Scientist: This site on L-dopachrome isomerase from Rhabditina mixes charged side chains, exposed backbone and small nonpolar patches. How can an antibody Fv cover the greasy parts while satisfying the polar ones?

The target is: MPVFSLNVNVSLSDEKKTSLLKELSDVIGKLLAKPEKYMCIHINTDQAISFAGTTQPAGFAVLKSIGGVGTAKQNNAISDKVYPIITQHVGIPGDRLYIEFVSLGAADIAFEGHTFA

The starting Fv, numbered sequentially along each chain, is: VH: QVQLQQSGPRLVRPSQTLSLTCAISGDSIDAAGVLWSWIRQSPSRGLEWLGRTYPYVFGTNDYAVSVKSRITVNPDTSRNQFTLQLNSVTPEDTALYYCARSSFELSKYPSEPFDYWGQGTLVTVSS VL: QSALTQPASVSGSPGQSITISCTGTSSINSRHLEVNWYQQHPDKAPKVLLYETSKRPSGVSSRFSGSKSGNTASLTISGLQAEDQADYHCSSFSFNLGYVFGGGTKLTVL

Colleague: Its heavy-chain loops meet target Lys30 through Tyr38 and the helix bearing Lys73, while its light-chain loops cover both target termini. All structures here are computed, and the binding outcomes are predictions from those models, not measurements.

Scientist: Does the first step, heavy-chain Leu35Phe/Pro55Ala/Phe104Val, gain or lose affinity?

Colleague: It gains predicted affinity and becomes the reference, the best design so far, on which further replacements are made. In CDR-H1, Phe35 rests against target Ala33, which leucine only grazes. In CDR-H3, the smaller Val104 keeps target Pro35 but gives up Lys30, Ala33 and Lys34. Position 55 in CDR-H2 has no lasting contact either way. Bulk may be better distributed around Ala33, though no replacement can be credited alone.

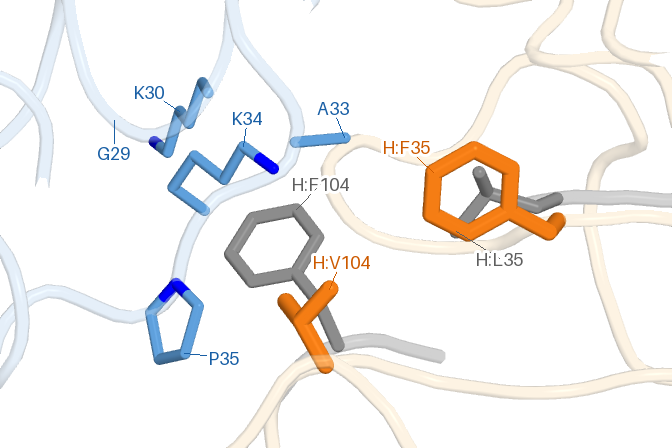
Heavy-chain Phe104Val and Leu35Phe near target Ala33 and Pro35, with old side chains gray, new ones orange and target residues blue. Dashes in these pictures mark polar contacts in a single prediction; a bond that most other predictions lack is treated as absent in the text.

Scientist: Would heavy-chain Tyr56Trp raise or lower binding relative to that reference?

Colleague: Lower it sharply, the prediction says. This CDR-H2 tyrosine lies against target Lys30 and Leu31, and with tryptophan the Fv cannot be placed reliably. The larger ring may not fit.

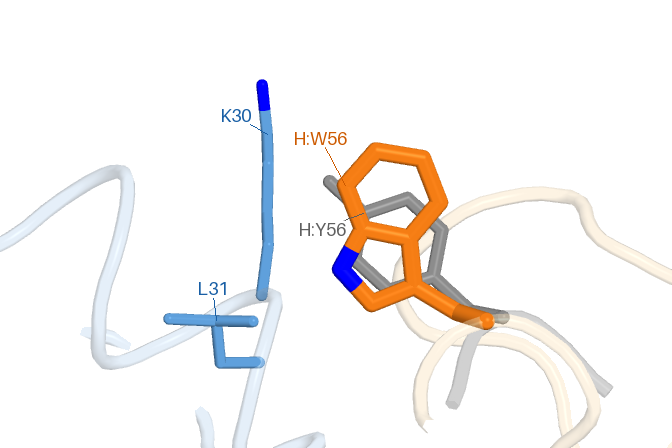
Heavy-chain Tyr56Trp beside target Lys30 and Leu31.

Scientist: Does heavy-chain Tyr54Phe/Val104Asp with light-chain Asn29Tyr make a better or worse binder?

Colleague: A far worse predicted binder, with no dependable pose. Tyr54 in CDR-H2 hydrogen-bonds to the backbone of target Lys30, as Asn29 in CDR-L1 does to target Thr115 and Ala117. Removing those bonding groups could hurt, as could putting a charge against target Pro35.

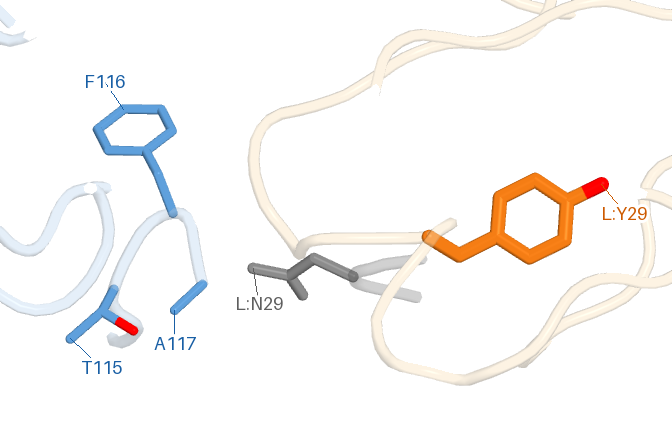
Light-chain Asn29Tyr, laid onto the earlier pose, near target Thr115 and Ala117.

Scientist: Is affinity gained or lost with heavy-chain Phe35Met/Val57Trp and light-chain Arg31Leu?

Colleague: A large loss is predicted, and the binding geometry is uncertain. In the reference, Phe35 meets target Ala33, Val57 in CDR-H2 meets target Leu31, and Arg31 in CDR-L1 hydrogen-bonds to target His114. Leucine's side chain cannot make that bond, and tryptophan may crowd the target helix.

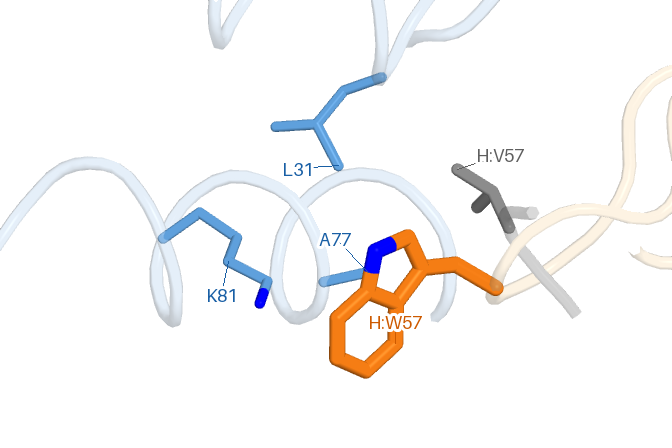
Heavy-chain Val57Trp among target Leu31, Ala77 and Lys81.

Scientist: Should heavy-chain Tyr54Glu/Tyr109Leu with light-chain Phe95Tyr raise or lower binding?

Colleague: It is expected to lower it greatly, and no convincing complex emerges. Besides Tyr54, this step alters Tyr109 in CDR-H3, whose backbone bonds to target Tyr38, and Phe95 in CDR-L3, which nestles among target Met1, Ile66, Ala106 and Phe116. A hydroxyl may suit that nonpolar pocket poorly, but the effects cannot be separated.

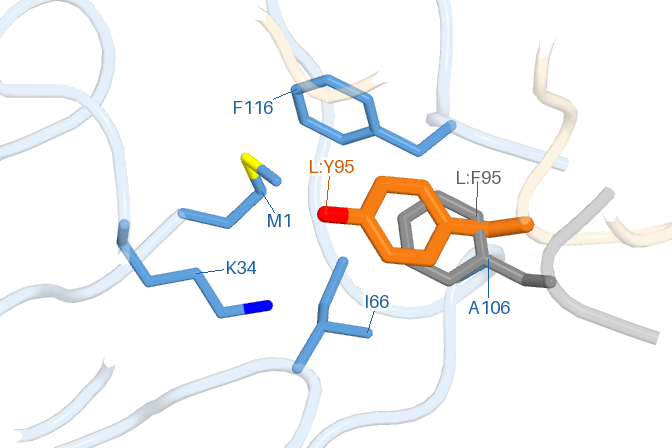
Light-chain Phe95Tyr among target Met1, Ile66, Ala106 and Phe116.

Scientist: Is the binder better or worse with heavy-chain Pro110Gly and light-chain Asn29Glu/Phe95Met?

Colleague: Worse, by prediction. Gly110 in CDR-H3 loses proline's contact with target Tyr38, Glu29 touches target Ala117 without the former hydrogen bonds, and Met95 reaches only Ile66 in the pocket. Losses elsewhere include the salt bridge from light-chain Glu52 to target Lys37. Added flexibility may loosen the interface.

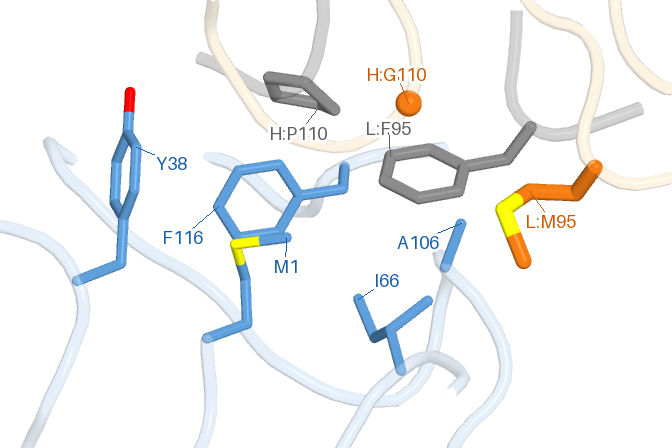
Light-chain Phe95Met and heavy-chain Pro110Gly with target Tyr38, Ile66 and Phe116.

Scientist: Does light-chain Phe95Arg alone gain or lose affinity?

Colleague: It loses modelled affinity. Arginine keeps none of phenylalanine's pocket contacts, and light-chain Asn29 and His32 let go of target Thr115 and Phe111, respectively. A charged group is probably too costly to bury there.

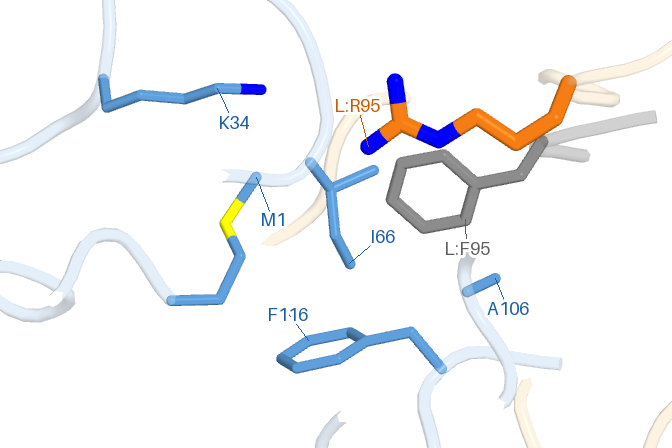
Light-chain Phe95Arg with target Met1, Ile66, Ala106 and Phe116.

Scientist: Would binding rise or fall with heavy-chain Phe35Glu/Phe58Tyr/Lys108Asp?

Colleague: It is predicted to fall steeply, leaving the pose unresolved. In the reference, Phe58 in CDR-H2 leans on target Lys73, while Lys108 in CDR-H3 lies along target Lys37 and bonds through its backbone to target Tyr38. Acids might seem suited to such a lysine-rich surface, but Glu35 would face nonpolar target Ala33, one possible cost.

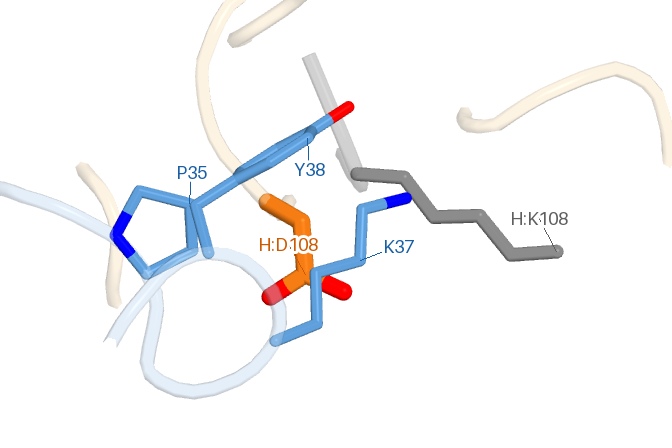
Heavy-chain Lys108Asp near target Pro35, Lys37 and Tyr38.

Scientist: Does heavy-chain Tyr56Asp give a better or worse binder?

Colleague: A much worse one in the model, with no trustworthy placement. Aspartate probably cannot replace the ring's packing against target Lys30 and Leu31. Since tryptophan also fares badly, shape seems to matter as well as nonpolar surface.

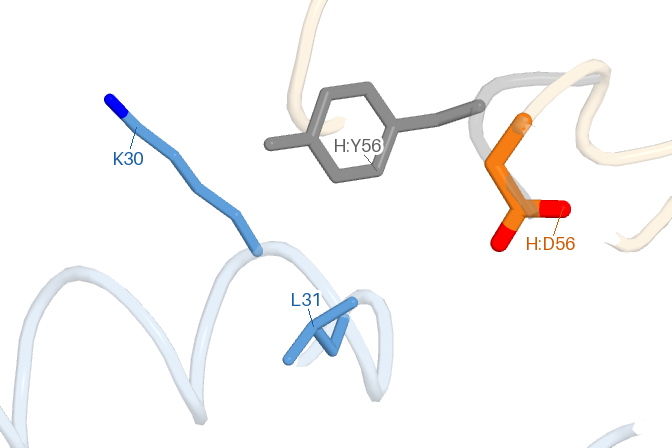
Heavy-chain Tyr56Asp, laid onto the earlier pose, beside target Lys30 and Leu31.

Scientist: What happens to affinity with heavy-chain Tyr54Ile?

Colleague: Predicted affinity drops heavily, and the new contacts are uncertain. Isoleucine lacks both the hydroxyl that bonds to target Lys30 and the ring that covers target Ala33, so hydrophobicity alone appears insufficient.

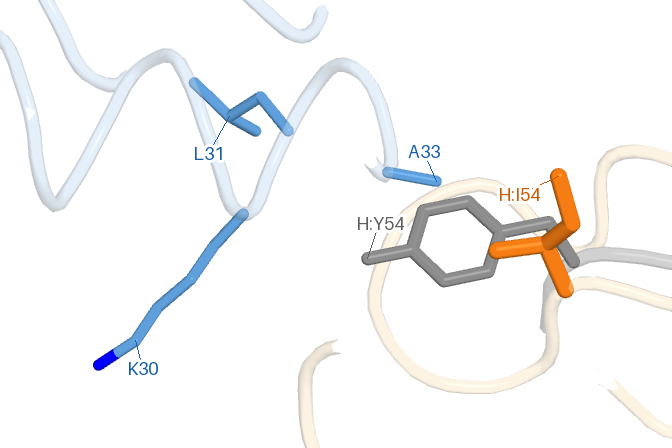
Heavy-chain Tyr54Ile near target Lys30, Leu31 and Ala33.

Scientist: Would heavy-chain Glu105Ser/Leu106Asp with light-chain Thr53Val raise or lower binding?

Colleague: Raise it, according to the prediction, and this becomes the reference. None of the old residues holds the target steadily. Now the pose shifts: in CDR-H3, Ser105 brushes target Pro35, while Asp106 meets target Lys37 and bonds through its backbone to target Tyr38. Heavy-chain Lys108 leaves Lys37 for target Phe111 and a salt bridge with Glu112, though some light-chain contacts lapse. Val53 in CDR-L2 remains unengaged. Better charge pairing may explain the joint gain.

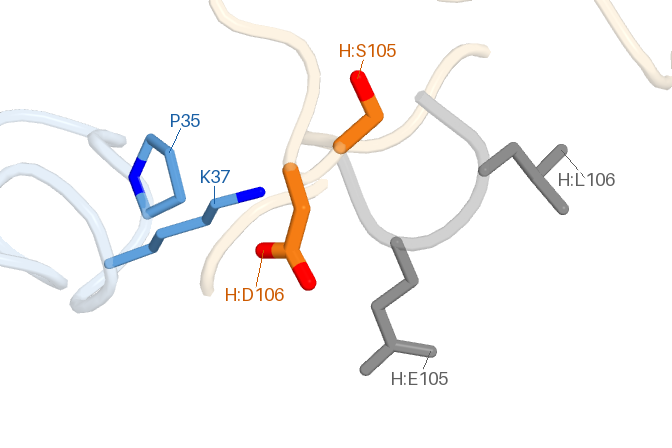
Heavy-chain Leu106Asp and Glu105Ser near target Pro35 and Lys37, with the old binder laid onto the new pose.

Scientist: Is heavy-chain Phe35Leu/Tyr56His/Val57Ser a better or worse binder?

Colleague: Far worse, as computed. Leu35 still meets target Ala33, and Ser57 adds a hydrogen bond to the backbone of target Leu31. But His56 only skims target Lys30, where tyrosine packs, and light-chain His32 loses target Ala117. The new bond apparently cannot offset poorer packing.

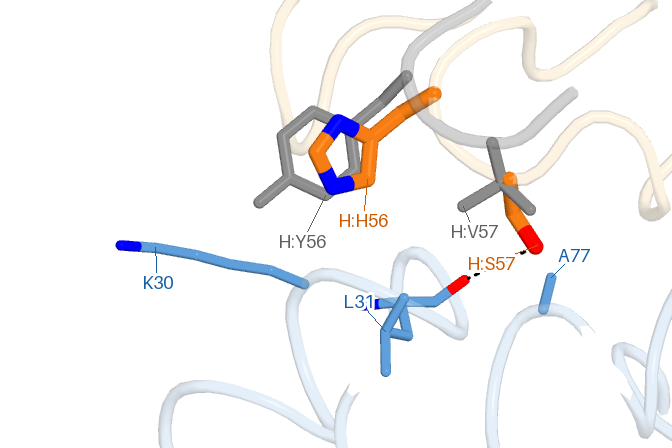
Heavy-chain Val57Ser and Tyr56His with target Lys30, Leu31 and Ala77.

Scientist: Does light-chain Asn29Pro gain or lose affinity?

Colleague: Neither; predicted affinity is roughly conserved, and the reference keeps asparagine. The hydrogen bond to target Ala117 disappears, along with light-chain Arg31's packing against target His114, suggesting that these contacts are dispensable in this pose.

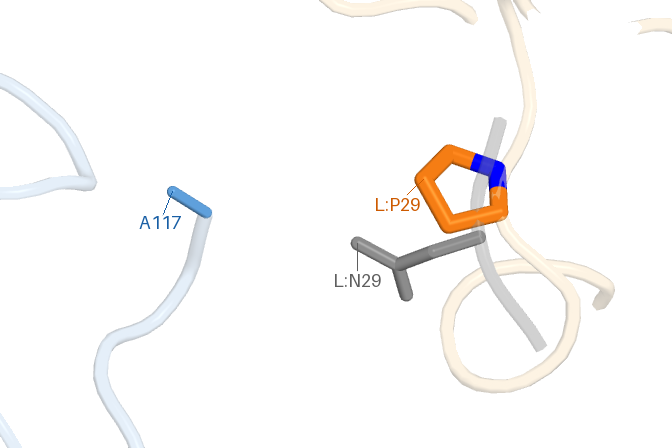
Light-chain Asn29Pro beside target Ala117.

Scientist: Would heavy-chain Tyr54Met/Ser107Phe/Tyr109Ile raise or lower binding?

Colleague: Lower it greatly, in the prediction, with no settled pose. In the reference's CDR-H3, Ser107 grazes target Tyr38 and Tyr109 now rests on target Phe116. Reshaping that loop may hurt, but losing Tyr54's hydrogen bond and ring could be enough.

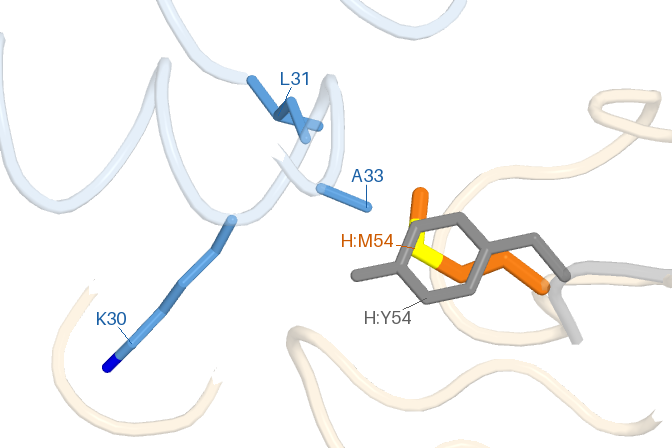
Heavy-chain Tyr54Met near target Lys30, Leu31 and Ala33.

Scientist: Does heavy-chain Gly33Pro make the binder better or worse?

Colleague: Worse, the model predicts. Proline adds packing against target Ala33 where this CDR-H1 glycine has no steady partner, so contacts do not explain the result. Its rigid backbone may strain the loop.

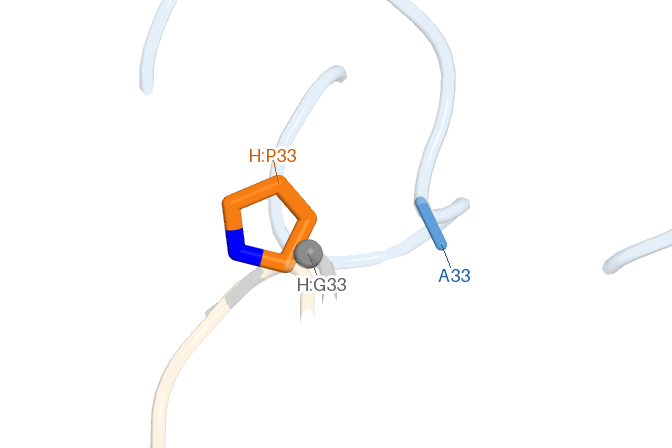
Heavy-chain Gly33Pro beside target Ala33.

Scientist: Does heavy-chain Lys108Ser gain or lose affinity?

Colleague: It gains predicted affinity and becomes the reference. Serine surrenders all of lysine's contacts, including the salt bridge to target Glu112, but its neighbours rearrange. Heavy-chain Asp106 trades its bond to target Tyr38 for one to the backbone of Glu36. Heavy-chain Tyr109 leaves target Phe116, meets Met1 and hydrogen-bonds to Lys34. The smaller residue may let the loop settle more favorably.

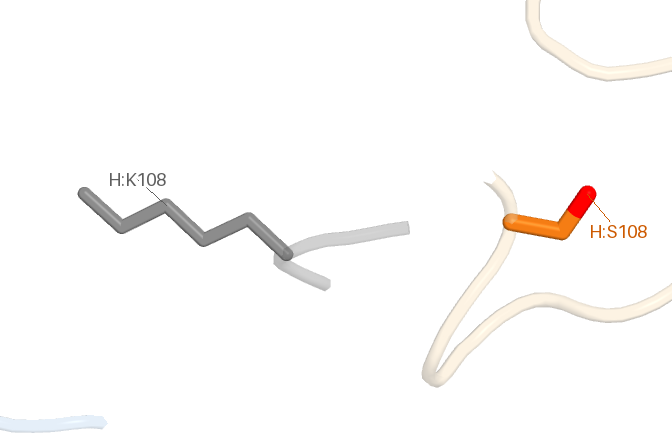
Heavy-chain Lys108Ser, with the old binder laid onto the new pose.

Scientist: Would heavy-chain Tyr54Lys raise or lower binding?

Colleague: It is expected to lower it severely, and the complex becomes uncertain. Lysine can donate a hydrogen bond, but it offers no ring to target Lys30 and Ala33, and its charge may repel Lys30.

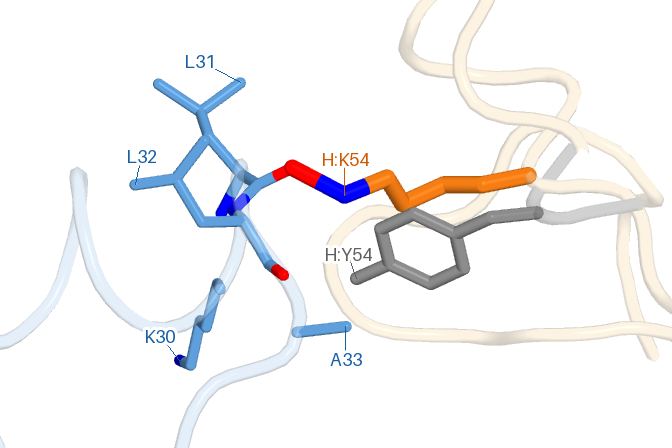
Heavy-chain Tyr54Lys near target Lys30, Leu31 and Ala33.

Scientist: Which design is best overall?

Colleague: The one carrying heavy-chain Leu35Phe/Pro55Ala/Phe104Val/Glu105Ser/Leu106Asp/Lys108Ser and light-chain Thr53Val. It is predicted to bind far better than the start, with a confidently modelled interface.

Its sequence is: VH: QVQLQQSGPRLVRPSQTLSLTCAISGDSIDAAGVFWSWIRQSPSRGLEWLGRTYAYVFGTNDYAVSVKSRITVNPDTSRNQFTLQLNSVTPEDTALYYCARSSVSDSSYPSEPFDYWGQGTLVTVSS VL: QSALTQPASVSGSPGQSITISCTGTSSINSRHLEVNWYQQHPDKAPKVLLYEVSKRPSGVSSRFSGSKSGNTASLTISGLQAEDQADYHCSSFSFNLGYVFGGGTKLTVL

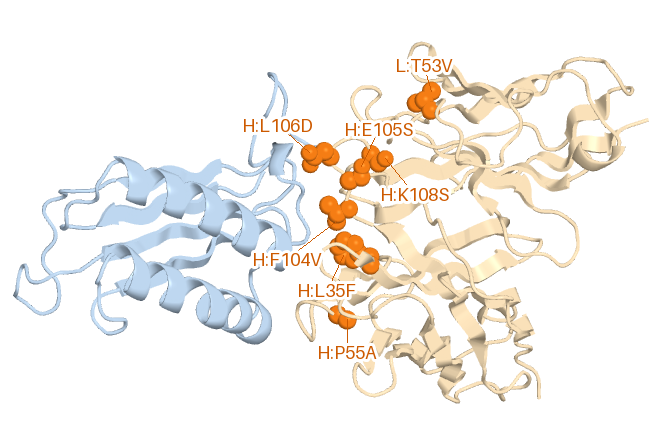
The final complex, with the target pale blue, the binder pale orange and side chains that differ from the start as orange spheres.

Scientist: So what does this target want from a binder?

Colleague: The predictions favor tyrosines at heavy-chain 54 and 56, packed around target Lys30, with Tyr54 bonding to its backbone. They also favor light-chain Phe95 in the nonpolar pocket of target Met1, Ile66, Ala106 and Phe116.

In the heavy chain, they prefer serine to lysine at 108, with Tyr109 reaching target Met1 and Lys34. Phe35 on target Ala33, a compact Val104 on target Pro35 and an acidic Asp106 beside target Lys37 also look suitable, though each is supported only in combination.

They argue against replacing the tyrosines at heavy-chain 54 and 56, putting arginine into the pocket, or stiffening heavy-chain Gly33 with proline. They reward the fit of whole loops over any single added contact, even a salt bridge.